Nanobody mutations at a mixed nonpolar and charged site

This site on a plasmid related protein from Burkholderiaceae asks a binder to cover nonpolar surface while accommodating the charges around it. Its strands carry leucines and a tyrosine, its helices add acidic and basic side chains, and a loop near the C terminus holds a phenylalanine between two acidic residues. The binder is a nanobody (VHH). All structures and binding outcomes described here are computed, and none is measured.

Target sequence: MPTLHYFHELSSDQRDEARTLAPSNAPEAQCYVVGSAGQIIRAVELKPLFPTGELAAGEVVRAQLASVGRSEIEFALRHATGDWSEMTPDEQARNLIAIEQGGAVLSRFSLRADHSVYVLTNAQRSSTTILAGVAQPADFE

Starting nanobody sequence: QLQLVESGGGLVQAGGSMRLSCAASRNLDTYITGWHRQAPGKQRELVAKILVGIRDYADSVKGRFTISRDNTKNTVYLQMNSLKVEDTAVYYCAARDLSTLNLYWGQGTQVTVSS

This is the structural model for those sequences.
Amino acid sequence: MPTLHYFHELSSDQRDEARTLAPSNAPEAQCYVVGSAGQIIRAVELKPLFPTGELAAGEVVRAQLASVGRSEIEFALRHATGDWSEMTPDEQARNLIAIEQGGAVLSRFSLRADHSVYVLTNAQRSSTTILAGVAQPADFE
Amino acid sequence: QLQLVESGGGLVQAGGSMRLSCAASRNLDTYITGWHRQAPGKQRELVAKILVGIRDYADSVKGRFTISRDNTKNTVYLQMNSLKVEDTAVYYCAARDLSTLNLYWGQGTQVTVSS
């Protein structure tokens, strides 16, 4: 049974294959259909669940992403297509309500053991901002 | 710079309720904000935190305290119900700007719970 994956979910070999199949310099901007043998069948452009406006990321979060070789484009796509797998069921339900009723949509992702990345689309759907997490345990140290 | 001003503290009987307010000088959408408390002779401890609509609480206050935000007033609230003498402390509002990682603290407001 073929399965649909984000770029970051691919194995190293699959990522190399995905790069050769991506029509642009941003393989993180699309998903990939993976066959039962682990081969990439094709790339797929998913439709956002809501309008995201202009993407912004400040120097702090860009530096954090660069330090671990991750792209702001990955997190923007995961947010826009509802990858809330790292969020609690209550947090996921809040996002579904915000999408339906026009509130802000907020996603949280692990960057590594001691860092998070947040992605926020404002209620107006005019901008999406990638935000730095803080090192554990220092939310308010 | 961000300014945070707490209000709403005072004296209350055990079992009672009180609401604290933290008024911010600007919009808090990109800030993680929270309430901390420090009882005499004790370490300051996190009570509750909120980012947009995502909330988290210390175990000692779950089910009794509710953190909320009014985005139109740039204000964060702590609704405290079923108050206990052990809740007596100075309560501080804090916010971290997730764009810059700068951290800001308010001056504190005293809450005293009498038996």
């Amino acid at each position: 049974m073929p399965t649909l994956h984000y770029f970051h979910e691919l194995s190293s070999d699959q990522r190399d294959e995905a790069r050769t199949l991506a029509p642009s310099n941003a393989p993180e901007a699309q998903c990939y259909v993976v066959g039962s043998a682990g081969q990439i069948i094709r790339a797929v452009e998913l439709k956002p669940l809501f309008p995201t406006g202009e993407l912004a990321a400040g120097e702090v979060v860009r530096a954090q992403l660069a330090s671990v070789g991750r792209s702001e484009i990955e997190f923007a796509l995961r947010h826009a297509t509802g990858d809330w797998s790292e969020m609690t069921p209550d947090e996921q339900a809040r996002n579904l309500i915000a999408i339906e009723q026009g509130g802000a949509v907020l996603s949280r992702f692990s960057l590594r053991a001691d860092h998070s990345v947040y992605v926020l689309t404002n209620a107006q759907r005019s901008s999406t901002t990638i935000l730095a997490g803080v090192a554990q345990p220092a939310d308010f140290e | 710079q961000l300014q945070l001003v707490e209000s709403g503290g005072g004296l209350v009987q055990a079992g009672g309720s009180m609401r604290l307010s933290c008024a911010a000088s600007r919009n808090l959408d990109t800030y993680i904000t929270g309430w901390h408390r420090q009882a005499p002779g004790k370490q300051r401890e996190l009570v509750a935190k909120i980012l947009v609509g995502i909330r988290d609480y210390a175990d000692s206050v779950k089910g009794r305290f509710t953190i909320s935000r009014d985005n139109t007033k740039n204000t964060v609230y702590l609704q405290m119900n079923s108050l206990k003498v052990e809740d007596t402390a100075v309560y501080y509002c804090a916010a971290r700007d997730l764009s810059t990682l700068n951290l800001y603290w308010g001056q504190g407001t005293q809450v005293t719970v009498s038996s």

Numbering runs sequentially along each chain, without an antibody scheme. In the starting model, binder I32, H36, L46, K49, A94 and L103 surround target F140, and K49 forms a salt bridge with target D139. CDR2 covers target L106, while CDR3 reaches target V60, L131 and A132. Each mutant is made from and compared with the baseline, the best design up to that point.

1. G34R, in CDR1, is predicted to impair binding severely. The glycine only grazes target F140, and with arginine in its place the model finds no reliable arrangement of the complex. Several binder side chains already gather around that ring, so a long, charged addition probably has no room. The starting design remains the baseline.

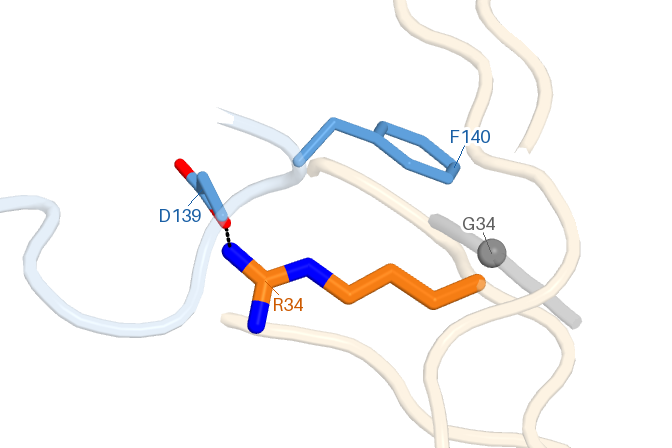
G34R beside target D139 and F140, with the old side chain in gray, the new one in orange and target residues in blue. Here and below, any dashes link polar atoms that lie close in one sampled model; only those that persist from model to model count as bonds in the text.

2. With L101I, in CDR3, the modelled interaction gets weaker. Leucine lies against both target V60 and A132, whereas isoleucine keeps only V60. The two side chains have the same size and similar hydrophobicity, which points to shape: branching nearer the backbone seems less suited to spanning this patch. Leucine stays.

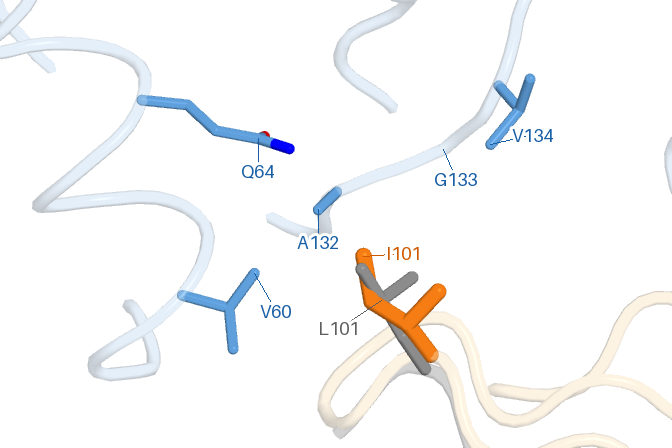
L101I with target V60, Q64, A132, G133 and V134.

3. S99W, in CDR3, is strongly disfavored by the calculation. Serine makes only glancing contact with target V60 and L131, and the tryptophan mutant cannot be placed on the target with confidence. Those neighbors are nonpolar, but a broad, rigid indole may be too bulky to settle beside them. The mutation is dropped.

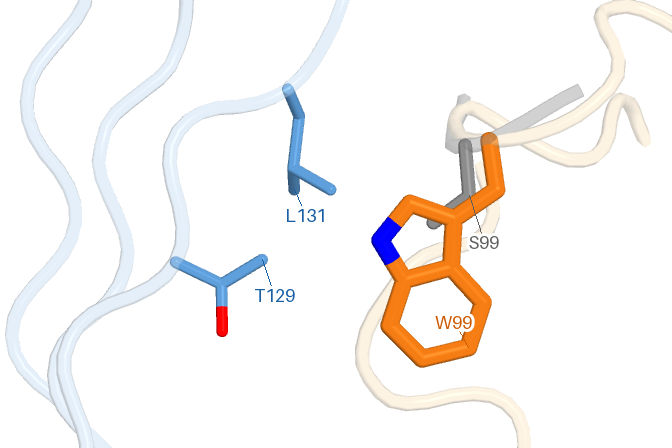
The S99W mutant laid onto the earlier design's pose, near target T129 and L131.

4. L101G is expected to hurt a great deal. It removes the side chain that rests on target V60 and A132, and no dependable binding geometry emerges. Isoleucine preserves part of that contact at a smaller cost, suggesting that nonpolar coverage matters here, although glycine could also loosen CDR3. The baseline is unchanged.

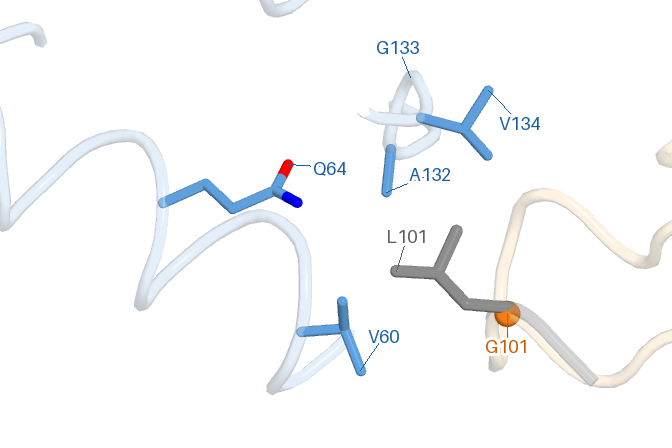
The L101G mutant laid onto the earlier design's pose, with target V60, Q64 and A132 to V134.

5. The calculation disfavors R96Y, in CDR3. Arginine donates hydrogen bonds to the backbone of target A138 and D139, and tyrosine trades these for contact with target Q136, P137 and F140. A guanidinium group is well suited to the carbonyls of an acidic loop, and the ring's packing apparently does not fully replace it. Arginine is retained.

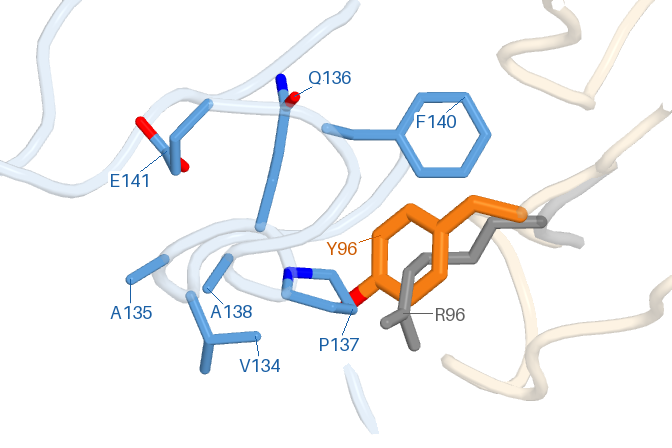
R96Y along the target loop, including Q136, P137, A138 and F140.

6. R96S makes the modelled interaction much weaker. Serine is too short to reach the backbone of target A138 and D139 as arginine does, and the predicted complex becomes uncertain. It plausibly fares worse than tyrosine because it offers little packing surface in exchange for the lost hydrogen bonds. It is not carried forward.

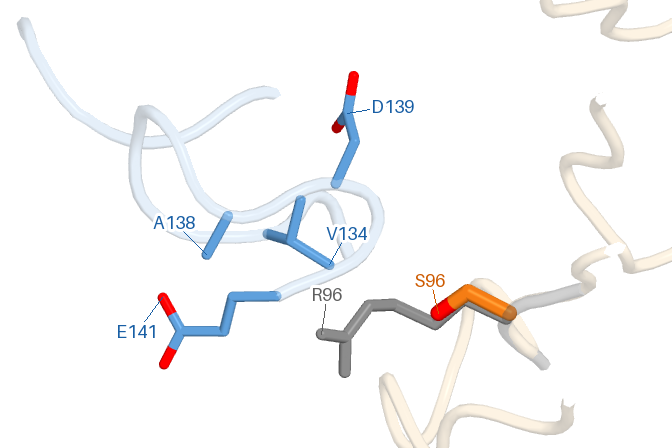
The R96S mutant laid onto the earlier design's pose, with target V134, A138, D139 and E141.

7. S99Q is predicted to improve binding greatly. Glutamine settles against target L131, which serine only brushes, and binder L101 gains contact with target V134. A slim, flexible side chain may provide the reach that serine lacks without the bulk of tryptophan. The benefit could come from either new contact or from a small adjustment of CDR3. This mutant becomes the baseline.

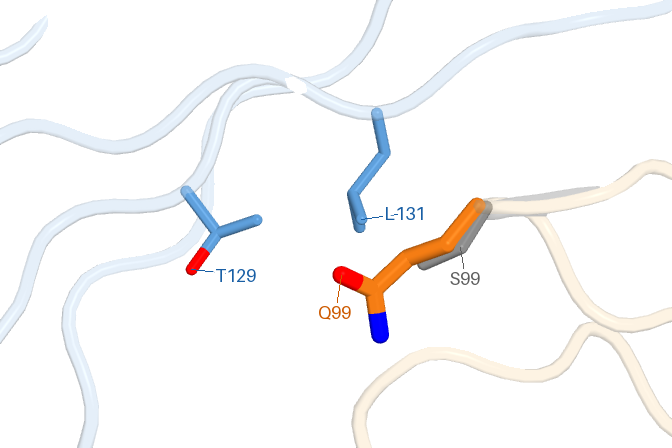
S99Q next to target T129 and L131.

8. G34F is heavily disfavored in the calculation. In place of glycine's marginal contact with target F140, there is no trustworthy model of the bound state. An aromatic side chain and a charged one thus fare alike, which suggests that the limit at this position is space. The baseline keeps its glycine.

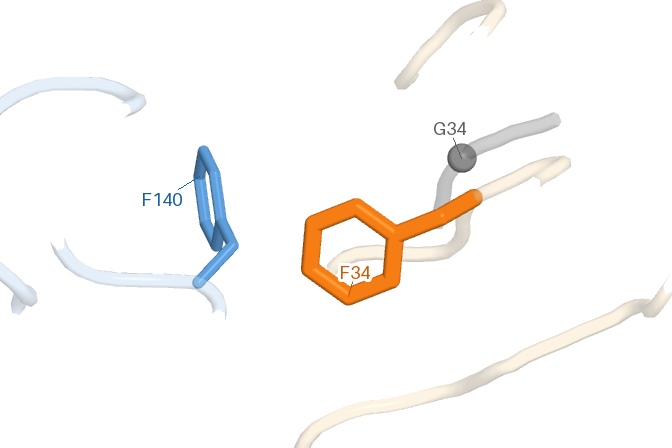
G34F and target F140.

9. With G53F, in CDR2, the modelled interaction gets stronger. Glycine scarcely reaches target R94, while phenylalanine contacts target M87, E91, R94 and L106. The ring probably benefits from covering methionine and leucine along with the aliphatic stems of the two charged residues. Binder Q99 loses its contact with target L131, but the balance is favorable, and the baseline now carries both S99Q and G53F.

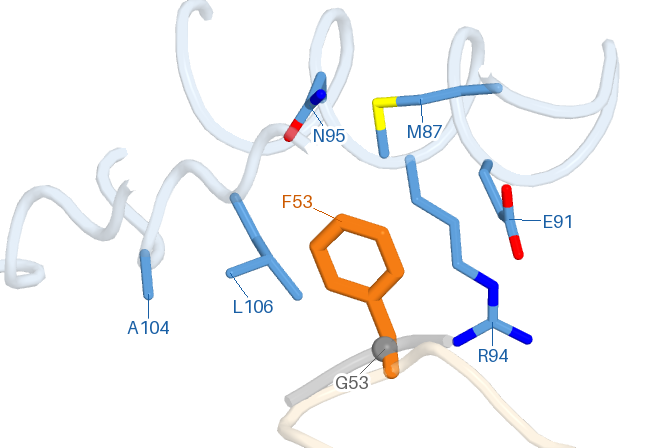
G53F among target M87, E91, R94, N95, A104 and L106.

10. T33S, in CDR1, leaves predicted binding about the same. Both threonine and serine sit at the fringe of target F140, so the lost methyl group seems to contribute little. Elsewhere, binder K49 adds packing against target D139 and binder Q99 regains target L131, with no clear net benefit. Threonine stays.

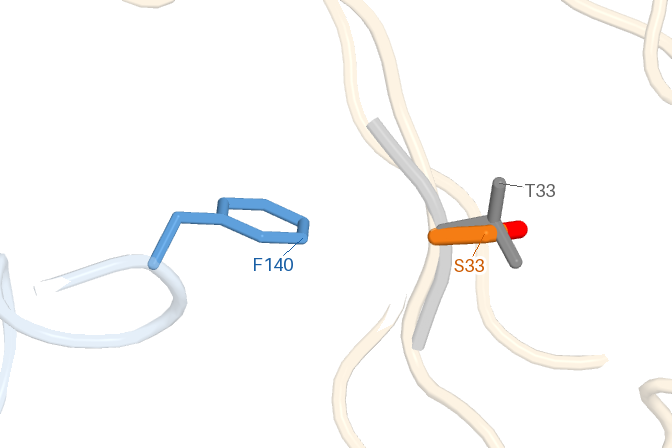
T33S near target F140.

11. L101K is expected to hurt badly. Leucine in this baseline touches target V60, A132 and V134; lysine keeps V60 and forms a hydrogen bond to the A132 backbone. Meanwhile, binder L98 loses its own backbone hydrogen bond with A132, and binder R96 loses contact with V134. New contacts from binder I54, R96 and Q99 do not compensate. Together with the isoleucine and glycine results, this suggests a patch that prefers leucine's shape and nonpolar tip. The mutant is set aside.

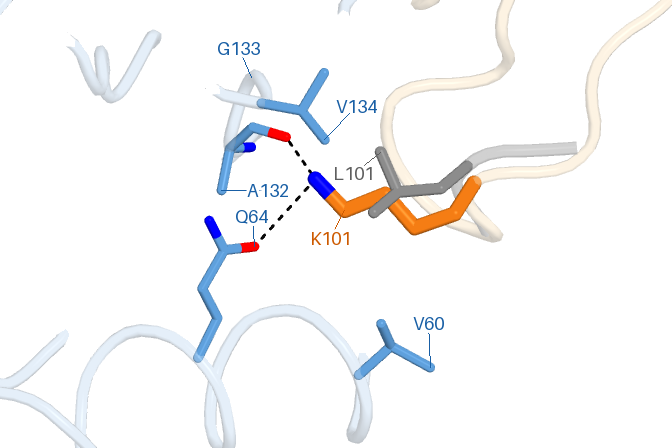
L101K facing target V60, Q64, A132, G133 and V134.

12. V52A, in CDR2, is predicted to impair binding. Alanine still touches target L106, as valine does, but presumably covers less of it. Binder F53 gains target N95, while binder I54 loses target R108 and binder L98 loses target Y118. Valine's bulk may therefore also help seat the binder on the strands, and it is retained.

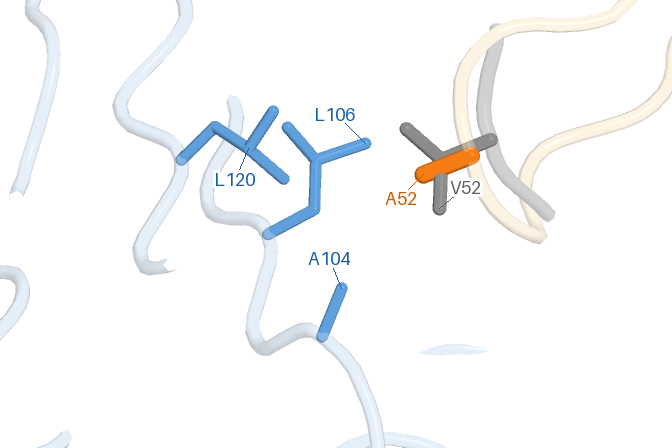
V52A with target A104, L106 and L120.

13. R55K, in CDR2, makes no appreciable difference to the modelled interaction. Binder R55 lies close to target R94, another positive charge, whereas lysine has no persistent contact with the target. Separating like charges might be expected to help, but this pairing seems to cost little. Lysine is also positive, so the effect of removing the charge remains untested. The baseline stands.

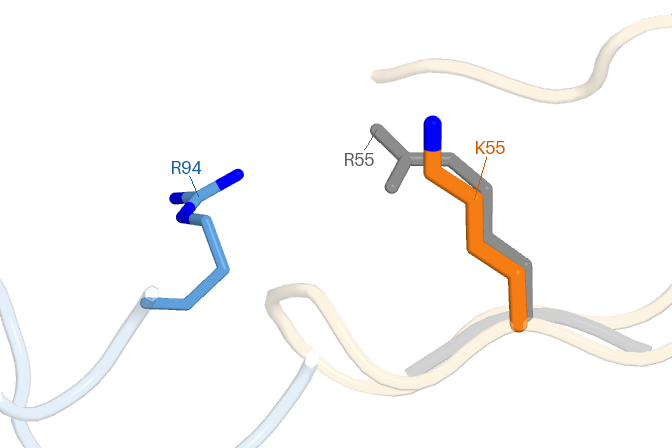
R55K and target R94.

14. I54Y, in CDR2, is strongly disfavored by the calculation. Isoleucine rests against target E91, L106 and R108. Tyrosine keeps these, adds target M87 and Y118, and forms a hydrogen bond to the L106 backbone. Binder V52 and Q99 also gain contacts, while binder R96 loses target V134. The contacts do not explain so large a penalty, though strain from fitting the ring is one possibility. Isoleucine stays.

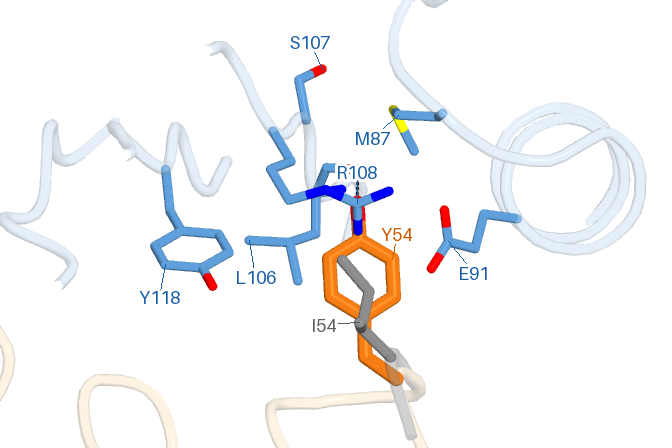
I54Y amid target M87, E91, L106, S107, R108 and Y118.

15. With R96F, the modelled interaction gets weaker. In the current baseline, arginine touches target V134 and hydrogen bonds to the backbone of target D139 and E141. Phenylalanine contacts target V134 and F140 but cannot make those bonds, and binder I54, L98 and L101 lose target R108, Y118 and V134, respectively. As with tyrosine, a ring appears to be only a partial substitute for arginine. The mutation is dropped.

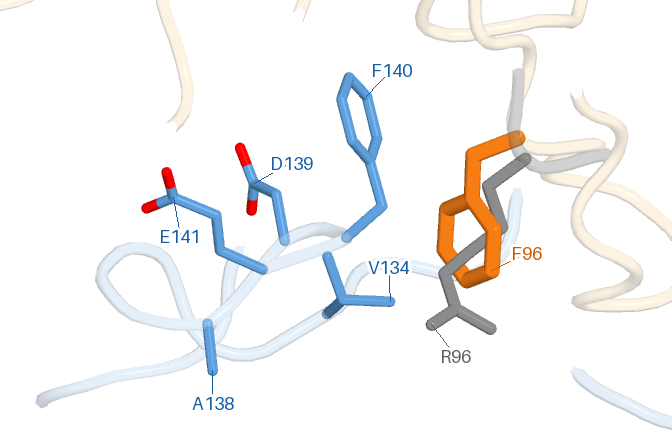
R96F beside target V134, A138, D139, F140 and E141.

16. L98V, in CDR3, is predicted to impair binding sharply. Leucine spans target Y118 and L131 while its backbone hydrogen bonds to that of target A132; valine keeps only L131. The changes spread: binder T30, R96 and L101 lose target L131, V134 and V60, respectively, as binder D29, I54 and Q99 find new partners. The shorter, beta-branched residue probably shifts how the nanobody sits. Leucine is kept.

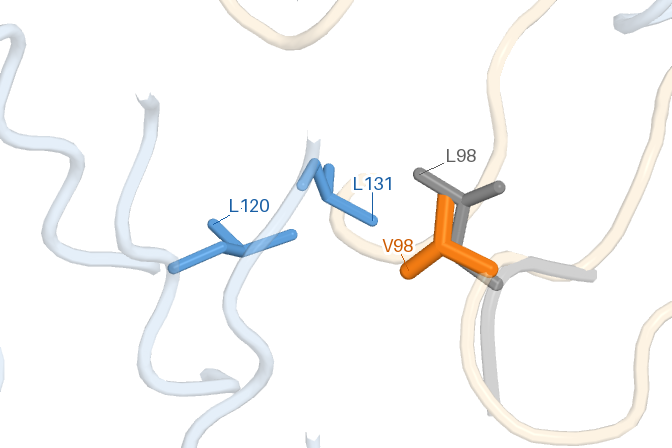
L98V near target L120 and L131, with the old binder laid onto the new pose.

17. A95V, in CDR3, is essentially neutral in the calculation. Alanine and valine each only skim target F140, and no other contact changes. The added methyl groups seem to be tolerated without covering useful target surface. Alanine remains in the baseline.

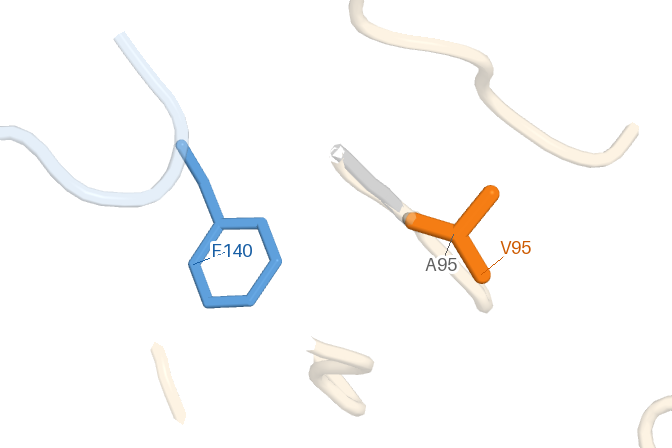
A95V close to target F140.

18. I54L is expected neither to help nor to hurt appreciably. Leucine preserves the contacts with target E91, L106 and R108 and adds target Y118, while binder F53 gains target N95 and binder Q99 regains target L131. Set beside the tyrosine result, this suggests that a medium aliphatic side chain fits here and that extra contacts alone bring no advantage. The baseline is unchanged.

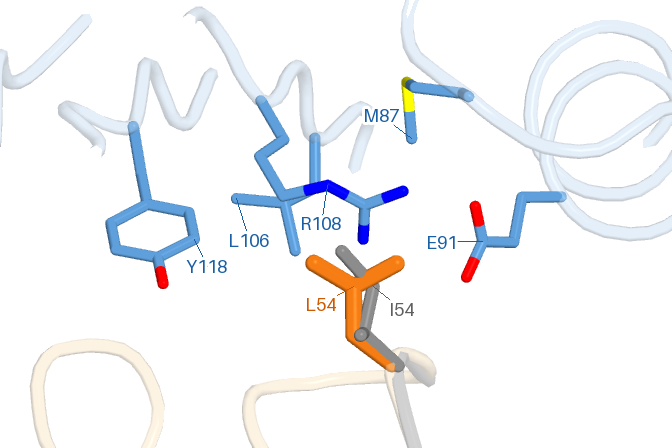
I54L with target M87, E91, L106, R108 and Y118.

The best design in the series is mutant 9, which carries S99Q and G53F. Its predicted binding is far stronger than that of the starting nanobody, and its interface is modelled with confidence.

Final nanobody sequence: QLQLVESGGGLVQAGGSMRLSCAASRNLDTYITGWHRQAPGKQRELVAKILVFIRDYADSVKGRFTISRDNTKNTVYLQMNSLKVEDTAVYYCAARDLQTLNLYWGQGTQVTVSS

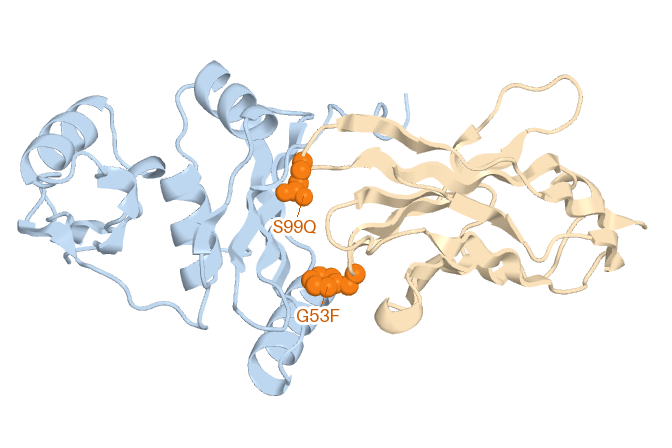
The whole final complex, with the target in pale blue, the binder in pale orange and the side chains introduced by G53F and S99Q as orange spheres.

The predictions favor a binder that encloses target F140 and satisfies the polar groups around it. Binder I32, H36, L46, K49, A94 and L103 line that pocket, and K49 also pairs with target D139 and hydrogen bonds to target Q136; these roles rest on modelled contacts alone. Glycine is preferred at binder position 34 over either large replacement. Arginine is preferred at 96, where it bonds to the target loop's backbone, with aromatic rings doing worse and serine much worse.

Over the target's nonpolar surface, the calculation favors closely fitted side chains. In CDR3, that means leucine at 98 against target Y118 and L131, leucine at 101 against target V60, A132 and V134, and glutamine at 99, even though its contact with L131 comes and goes. In CDR2, it means valine at 52, phenylalanine at 53 and isoleucine or leucine at 54, all gathered on target L106. The conservative mutations at binder positions 33, 55 and 95 make little predicted difference.

The predictions argue against bulk at binder position 34, tyrosine at 54, tryptophan at 99 and lysine at 101, and against shortening 52, 96, 98 or 101. They also disfavor the seemingly mild swaps to valine at 98 and isoleucine at 101, so both CDR3 leucines are best kept.